The target is a response regulator receiver protein from Desulfovibrionaceae.

Target sequence: MPRFLVVDDSSSARRFLQGILTPLGECDMAASGMEAVLSVARAMEDGWRYDAIFMDIMMPEVDGLTACRKIREMEAAAGLDFCDISRIVVISCLSDSGHVLDAQFESGADVYLTKPVEVGAVQEVLRNLGLSGEQLIGMDGEEF

Starting nanobody, numbered sequentially along the chain: EVQLVESGGGLVQAGGSLRLSCVASGIGANLYSVAWYRQPPGNERDWVATIVGSITVYADSVKGRFTVSRDNAKNTLYLQMNSLEPEDTATYYCWDHDRDIWGQGTLVTVSS

Backbone model:
């Protein structure tokens, strides 16, 4: 069963993603970049990892890009390879364009989404990461 | 009730070293998931370093110069600060994540 971490300083944003993710697996919450780093460190110390982390960029103190970079540093120090690290989905608004580019080149994020976050976009990301439990079936019984 | 007390701050010249301590006291006190923060004069509090179990993470500004460690037998968290710079001048706080409690801080002043 997948394990998810949702990181956003907005409680409504966290609850929105929780509603999408909870049917698919366990979902933990972090209200800041520091809480995200702590949650990942605790998971690693306990011998497990989050399958996907949904990380908002704009947060006070430790922003989402810094949190991503620190998570990747912890994973590298532990000797984890690509198959064993968490997938990180960075979430940004259009005014954060420069930060999205930084996430692509410096932070180690895997995917990015723009606000407002839509259910269908989240579901497609999960499907592409292999974390969806659903199978698409057409009206005539064809799989997709 | 668990309390955190920082100590070891003081005045040091640039290039010098200091070791800070954070002692947890009270019934049931332990230090598992703990961070160091600092607040420079007139500025907001900045994250410095985190330790969770055996895993350590550092802010970029201190990586390679500061080392966090823990002595479980003494319920004490340490911050070894080397190659200190004037920009390191701040009140240093420890924070226990599990209990959401802060120490009262210890002042470090680095003179040029």
């Amino acid at each position: 069963m997948p394990r998810f971490l949702v990181v956003d300083d907005s409680s409504s944003a966290r609850r929105f993603l929780q509603g999408i993710l909870t049917p698919l697996g366990e979902c933990d919450m972090a209200a800041s970049g520091m809480e995200a780093v702590l949650s990942v460190a605790r998971a690693m110390e306990d011998g497990w990892r989050y399958d996907a982390i949904f990380m908002d960029i704009m947060m006070p103190e430790v922003d989402g890009l810094t949190a991503c970079r620190k998570i990747r540093e912890m994973e590298a120090a532990a000797g984890l390879d690509f198959c064993d690290i968490s997938r990180i989905v960075v979430i940004s608004c259009l005014s954060d364009s420069g930060h999205v580019l930084d996430a692509q080149f410096e932070s180690g994020a895997d995917v990015y989404l723009t606000k407002p976050v839509e259910v269908g976009a989240v579901q497609e990301v999960l499907r592409n990461l292999g974390l969806s439990g659903e199978q698409l079936i057409g009206m005539d019984g064809e799989e997709f | 009730e668990v309390q955190l007390v920082e100590s070891g701050g003081g005045l040091v010249q640039a290039g010098g070293s200091l070791r800070l301590s954070c002692v947890a006291s009270g019934i049931g006190a332990n230090l598992y998931s703990v961070a160091w923060y600092r607040q420079p004069p007139g500025n907001e509090r900045d994250w410095v370093a985190t330790i969770v179990g055996s895993i350590t993470v550092y802010a970029d500004s201190v990586k390679g110069r500061f080392t966090v460690s823990r002595d479980n037998a003494k319920n004490t968290l340490y911050l070894q600060m080397n190659s200190l710079e004037p920009e390191d001048t701040a009140t240093y706080y420890c924070w226990d994540h599990d209990r959401d409690i802060w120490g009262q801080g210890t002042l470090v002043t680095v003179s040029s």

All structures and effects on binding described here are computed predictions, and none has been measured.

The first trial makes the replacements Gly53Ser + Val57Ile in the binder's CDR2. Gly53 only grazes the target's Glu45, while Val57 rests against its Lys70 and Met74. The pair makes predicted binding much weaker. No reliable pose emerges, so the new contacts are unknown. Both replacements add bulk, and crowding at either site could be responsible.

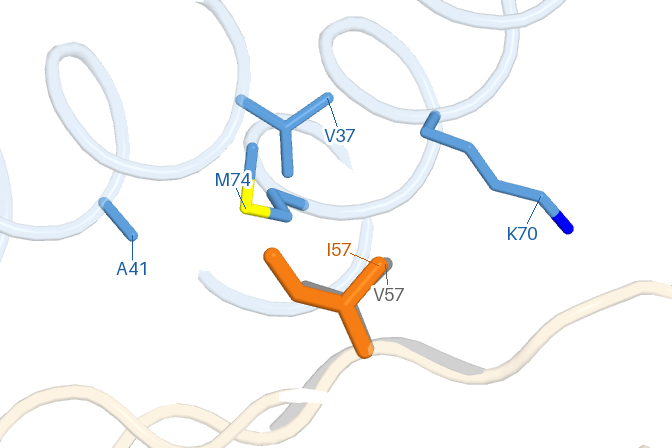
Val57Ile overlaid on the earlier pose near Val37, Ala41, Lys70 and Met74, with the old side chain gray, the new one orange and target residues blue. These views use one predicted model apiece and draw its polar contacts as dashes; the text goes by what most predictions agree on, which may be fewer bonds.

The next trial, again from the starting design, is Ser54Gly + Asp98Glu. Ser54 in CDR2 hydrogen-bonds to the target's Glu45 through both backbone and side chain, and Asp98 in CDR3 forms a salt bridge with the target's Arg42. The verdict is reduced predicted binding, without a dependable pose. Glycine has no hydroxyl to offer and glutamate holds its charge farther out, so either polar contact may suffer.

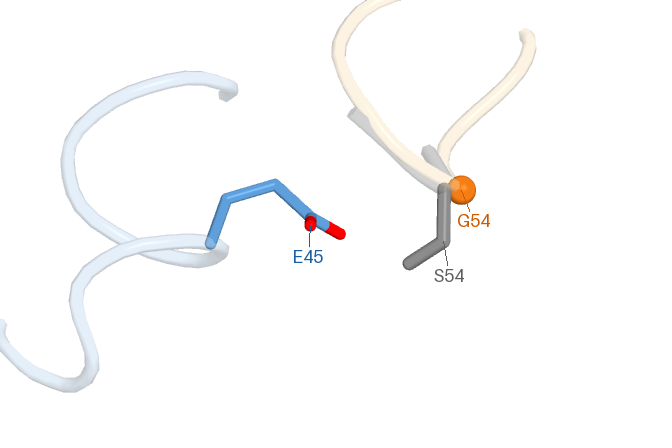
Ser54Gly beside the target's Glu45.

Gly53Ala + His97Phe alters the glycine near the target's Glu45 and a CDR3 histidine that lies against its Leu38. In the prediction, this mutant looks like a large step backward. Its placement is too uncertain to read contacts from. Phenylalanine would ordinarily suit a leucine neighbour, and this is a second severe loss involving Gly53, so suspicion leans toward the alanine.

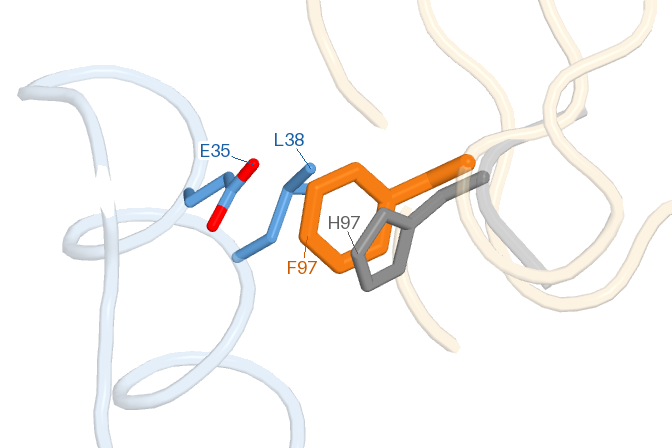
His97Phe overlaid on the earlier pose, with the target's Glu35 and Leu38.

In Tyr32Arg + Thr50Val, the outgoing CDR1 tyrosine leans on the target's Arg42, and the CDR2 threonine on its Leu38. The pair seems to help predicted binding and becomes the running best. Arg32 forms a salt bridge with the target's Asp46, despite the like charge of Arg42 nearby. Val50, with a methyl in place of a hydroxyl, touches the target's Met34 as well as Leu38. Both changes suit their surroundings, and the credit cannot be divided.

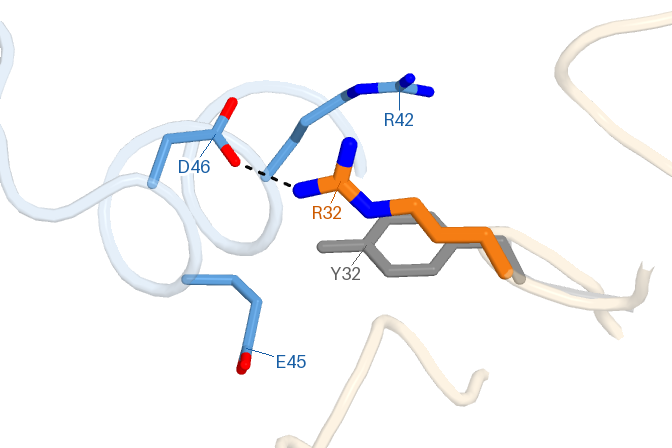
Tyr32Arg with the target's Arg42, Glu45 and Asp46.

Val50Leu + Asp98Gln replaces that new valine, which spans the target's Met34 and Leu38, and the aspartate paired with its Arg42. The combination makes modelled binding weaker. Leu50 keeps only Leu38, the neutral Gln98 scarcely reaches Arg42, and the binder's Arg32 loses its bridge to Asp46. The loss of two charge pairs is a plausible cause, although poorer packing may contribute.

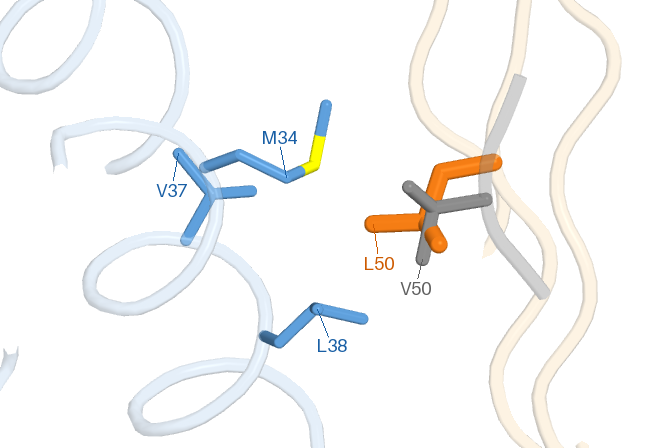
Val50Leu with the target's Met34, Val37 and Leu38.

Val34Pro + Val50Thr changes a CDR1 valine that has no steady target contact and returns position 50, now against the target's Met34 and Leu38, to its original residue. The computed verdict is reduced binding. Thr50 gives up Met34, and Pro34 makes no lasting contact. The polar threonine probably suits this hydrophobic patch less well, and proline could also distort the backbone.

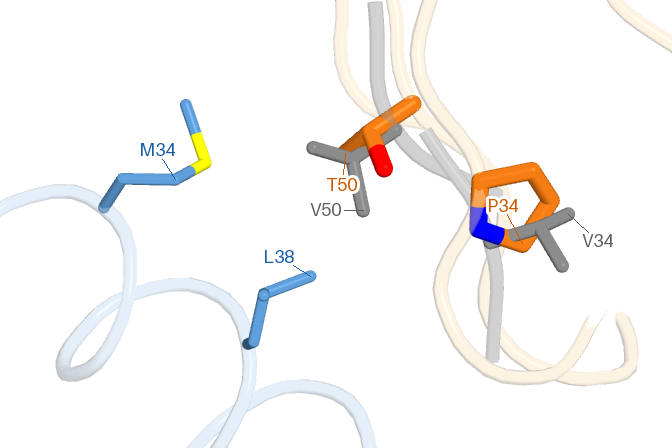
Val50Thr and Val34Pro, with the target's Met34 and Leu38.

Val34Leu + Ser54Thr revisits the same non-contacting valine, together with the serine hydrogen-bonded to the target's Glu45. This mutant looks like an improvement in the prediction and becomes the running best. Thr54 keeps both hydrogen bonds, and Leu34 stays clear of the target. The gains appear in CDR1, where Arg32 now lies along the target's Arg42 and hydrogen-bonds to its backbone, and the binder's Ser33 also bonds to Arg42. Leucine may reposition the loop, but neither replacement is tested alone.

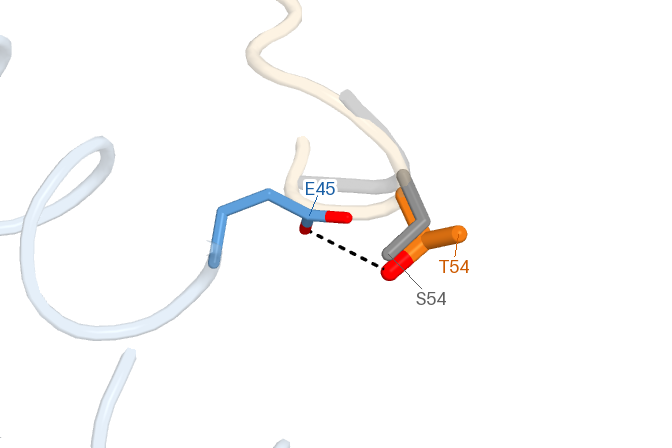
Ser54Thr beside the target's Glu45.

Thr54Tyr + His97Tyr puts tyrosines in place of the threonine bonded to the target's Glu45 and the histidine against its Leu38. The pair seems to hurt predicted binding. Tyr97 retains Leu38, but Tyr54 makes only glancing contact with Glu45, and the binder's Arg32 loses both Arg42 and Asp46. Tyrosine probably carries its hydroxyl too far from the backbone to stand in for threonine.

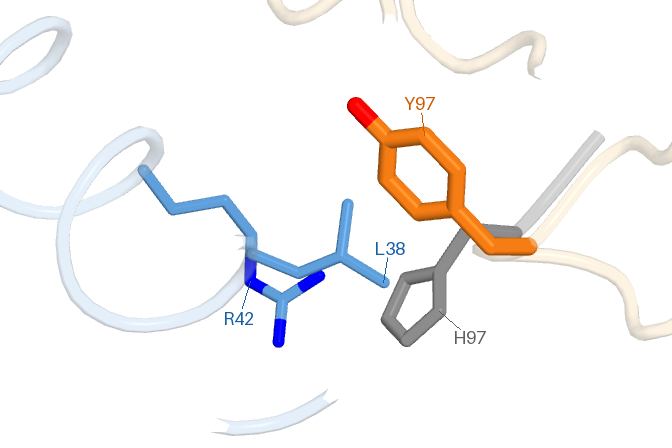
His97Tyr with the target's Leu38 and Arg42.

Val52Ile adds one carbon to a CDR2 residue seated against the target's Ala41 and Arg42. It makes predicted binding weaker. Ile52 keeps both contacts and adds the target's Leu38, but the binder's Arg32 loses its hydrogen bond to the Arg42 backbone. Valine appears to fill this space already, so extra bulk may disturb its neighbours.

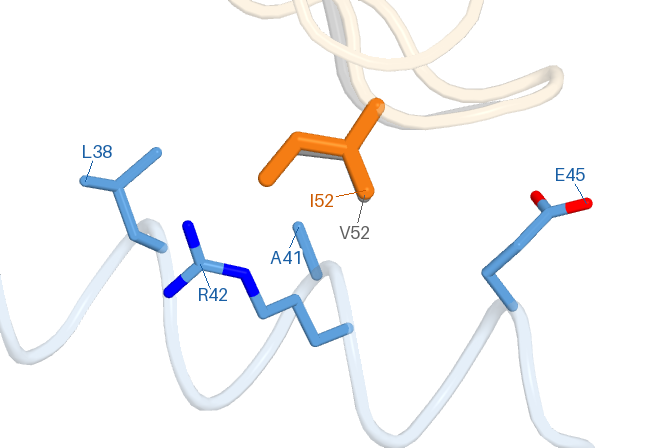
Val52Ile with the target's Leu38, Ala41, Arg42 and Glu45.

Trp95Phe shrinks an aromatic residue at the base of CDR3 that presses on the target's Leu38. The verdict is greatly improved predicted binding, and the variant becomes the running best. Phe95 has no steady contact with the target, so the contacts do not explain the gain. The smaller ring may relieve crowding or let the loop settle more favorably.

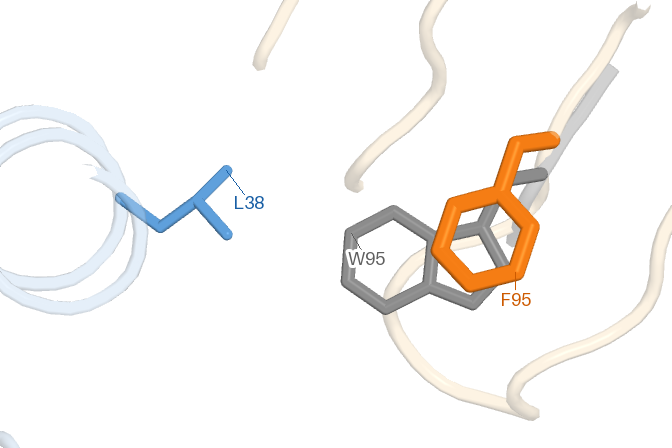
Trp95Phe near the target's Leu38.

Arg32Thr replaces the arginine that lies along the target's Arg42, bonds to its backbone and pairs with Asp46. As modelled, the mutant looks like a step backward. Thr32 holds no steady contact, and the binder's Ser33 loses its bond to Arg42. Added packing between the binder's Thr54 and the target's Glu45 does not compensate. A short, neutral side chain presumably cannot supply arginine's reach and bonding.

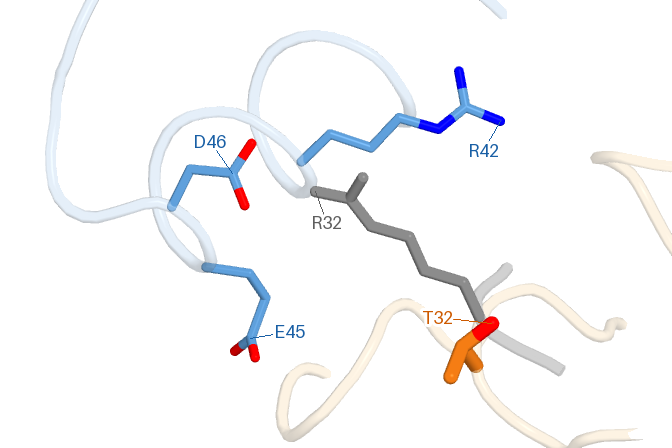
Arg32Thr with the target's Arg42, Glu45 and Asp46.

Arg32Lys + Ile55Arg exchanges the same arginine, partner of the target's Arg42 and Asp46, and a CDR2 isoleucine nestled among its Ala41, Met44, Glu45 and Met74. The pair seems to hurt predicted binding severely, leaving no trustworthy pose. A long, charged side chain is likely a poor fit for the largely hydrophobic site around position 55, though the lysine may share responsibility.

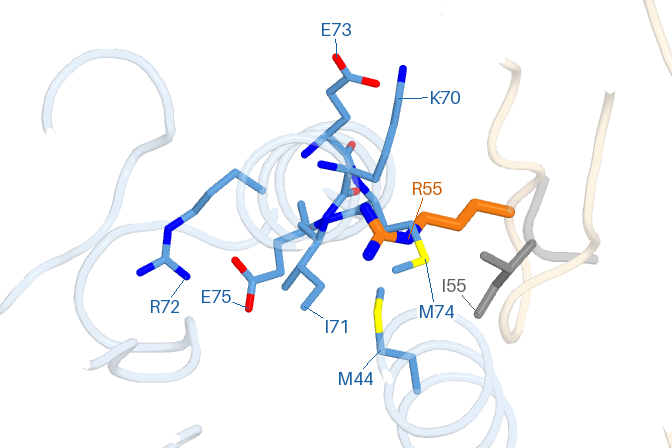
Ile55Arg overlaid on the earlier pose, with the target's Met44 and Lys70 through Glu75.

Gly53Tyr places a large ring where glycine just brushes the target's Glu45. It makes computed binding much weaker. Tyr53 packs against Glu45 and the binder's Ile55 gains a backbone hydrogen bond to that residue, but Arg32 is detached from the target's Arg42 and Asp46. Given the earlier results with serine and alanine, the turn may need glycine's backbone freedom or its lack of a side chain.

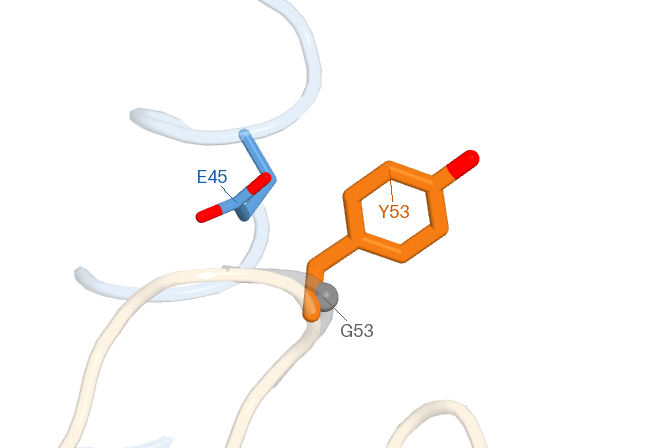
Gly53Tyr beside the target's Glu45.

His97Tyr is next tried alone, replacing the histidine that rests on the target's Leu38. The verdict is essentially unchanged predicted binding, and the running best keeps histidine. Tyr97 touches the target's Met34 as well as Leu38, to no evident benefit. This tolerance suggests that Thr54Tyr caused the earlier loss with two tyrosines, although that trial preceded Trp95Phe.

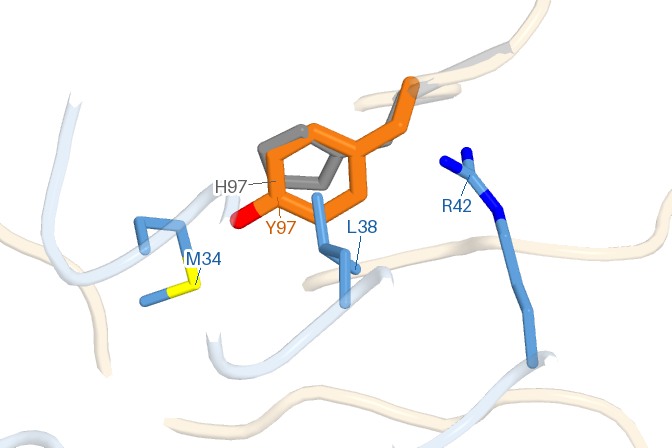
His97Tyr with the target's Met34, Leu38 and Arg42.

Ala59Val + His97Trp enlarges a CDR2 alanine at the fringe of the target's Lys70, along with the histidine on its Leu38. The mutant looks like a large step backward in the prediction. Val59 remains marginal to Lys70 and Trp97 still meets Leu38, so the contacts offer no explanation. Either larger side chain might strain the binder's own packing.

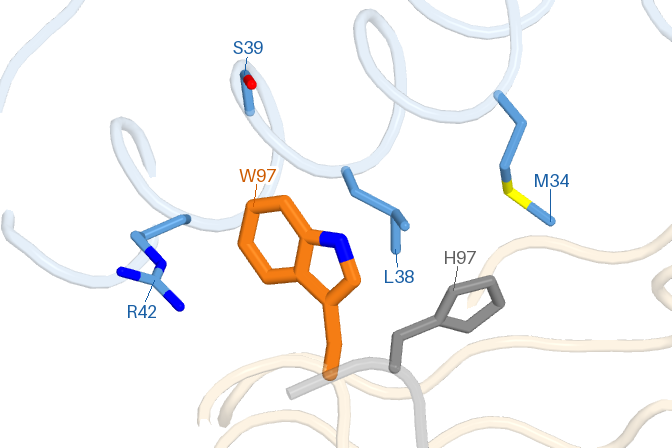
His97Trp with the target's Met34, Leu38, Ser39 and Arg42.

Gly53Ser + His97Ala again changes the glycine near the target's Glu45 and the histidine against its Leu38. The pair seems to hurt modelled binding badly. Ser53 packs on Glu45, while Ala97 keeps Leu38 and makes a backbone hydrogen bond to the target's Arg42. Elsewhere, the binder's Tyr37 and Val52 gain contacts, its Arg32 stops packing on Arg42, and its Glu44 approaches the target's like-charged Glu61. These changes suggest a shifted pose. The result fits a need for Gly53, though losing the histidine ring may also matter.

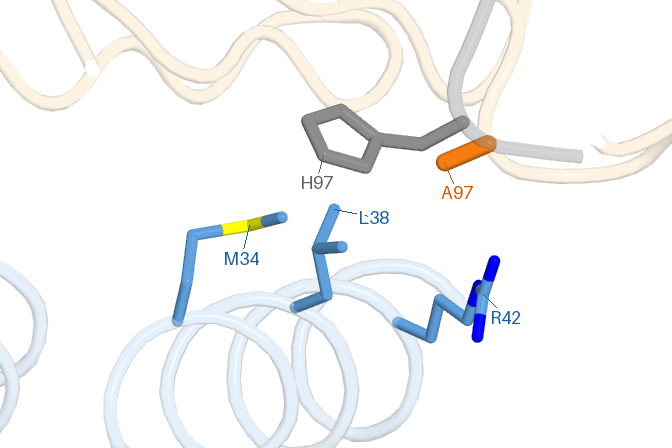
His97Ala with the target's Met34, Leu38 and Arg42.

Val52Tyr substitutes a ring for the valine against the target's Ala41 and Arg42. It makes predicted binding much weaker. Tyr52 extends to the target's Glu45, and the binder's Val50 and Thr54 gain some packing, but Arg32 and Ser33 both lose their hold on Arg42. As with isoleucine, added bulk seems to disrupt the CDR1 contacts, and the larger residue costs more.

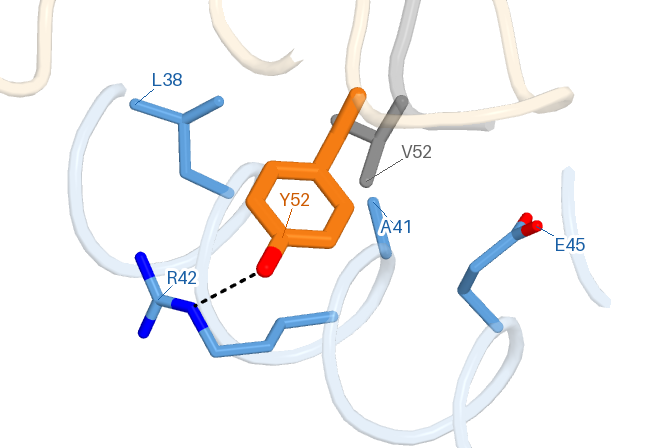
Val52Tyr with the target's Leu38, Ala41, Arg42 and Glu45.

Arg32Lys, on its own, keeps the positive charge of the residue that engages the target's Arg42 and Asp46. The verdict is reduced predicted binding. Lys32, like threonine, finds no steady contact. Charge alone therefore appears insufficient, and arginine's flat guanidinium group, with its several hydrogen-bond donors, is probably what serves both partners. The loss is smaller than with Arg32Lys + Ile55Arg, which implies that Ile55Arg does harm of its own.

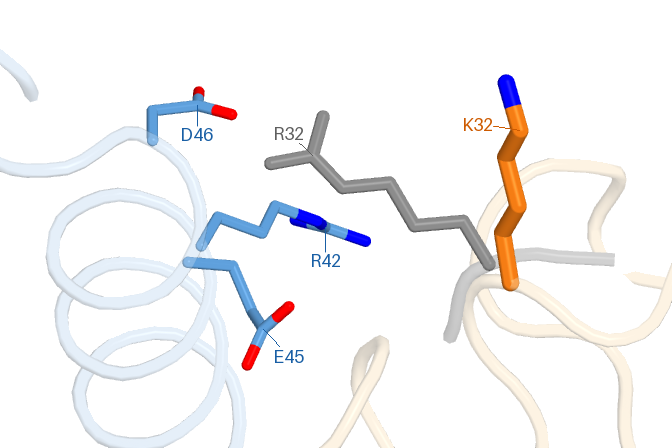
Arg32Lys with the target's Arg42, Glu45 and Asp46.

The best design overall carries Tyr32Arg + Val34Leu + Thr50Val + Ser54Thr + Trp95Phe. It has a confidently modelled interface and is predicted to bind far better than the starting nanobody.

Final sequence: EVQLVESGGGLVQAGGSLRLSCVASGIGANLRSLAWYRQPPGNERDWVAVIVGTITVYADSVKGRFTVSRDNAKNTLYLQMNSLEPEDTATYYCFDHDRDIWGQGTLVTVSS

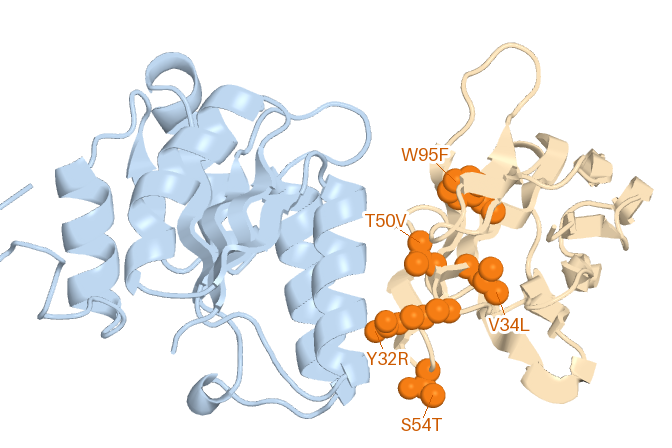
The final complex, with the target pale blue, the binder pale orange and the side chains that differ from the start as orange spheres.

Against this target, the predictions favor compact hydrophobic side chains on the helical face, surrounded by well-placed polar partners. The binder's Val50 meets the target's Met34, Val52 sits on Ala41 and Arg42, and Ile55 and Val57 share Met74. Around the target's Arg42, Glu45 and Asp46, the favored binder residues are arginine at 32, serine at 33, a short hydroxyl-bearing residue at 54 and aspartate at 98. Histidine or tyrosine at 97 covers the target's Leu38, and phenylalanine is strongly preferred to tryptophan at 95. Leucine at 34 is retained, though its benefit is never isolated. The binder's Trp47, Tyr58, Asp60 and Lys63 hold the side of the site around the target's Arg69, Lys70 and Glu73, but no trial varies them.

The predictions argue against replacing the binder's Gly53 or Arg32, against enlarging Val52 and, less directly, against arginine at 55 or tyrosine at 54. Added contacts are not in themselves favored, since larger residues that touch more of the target often do so at the expense of the CDR1 contacts with the target's Arg42 and Asp46.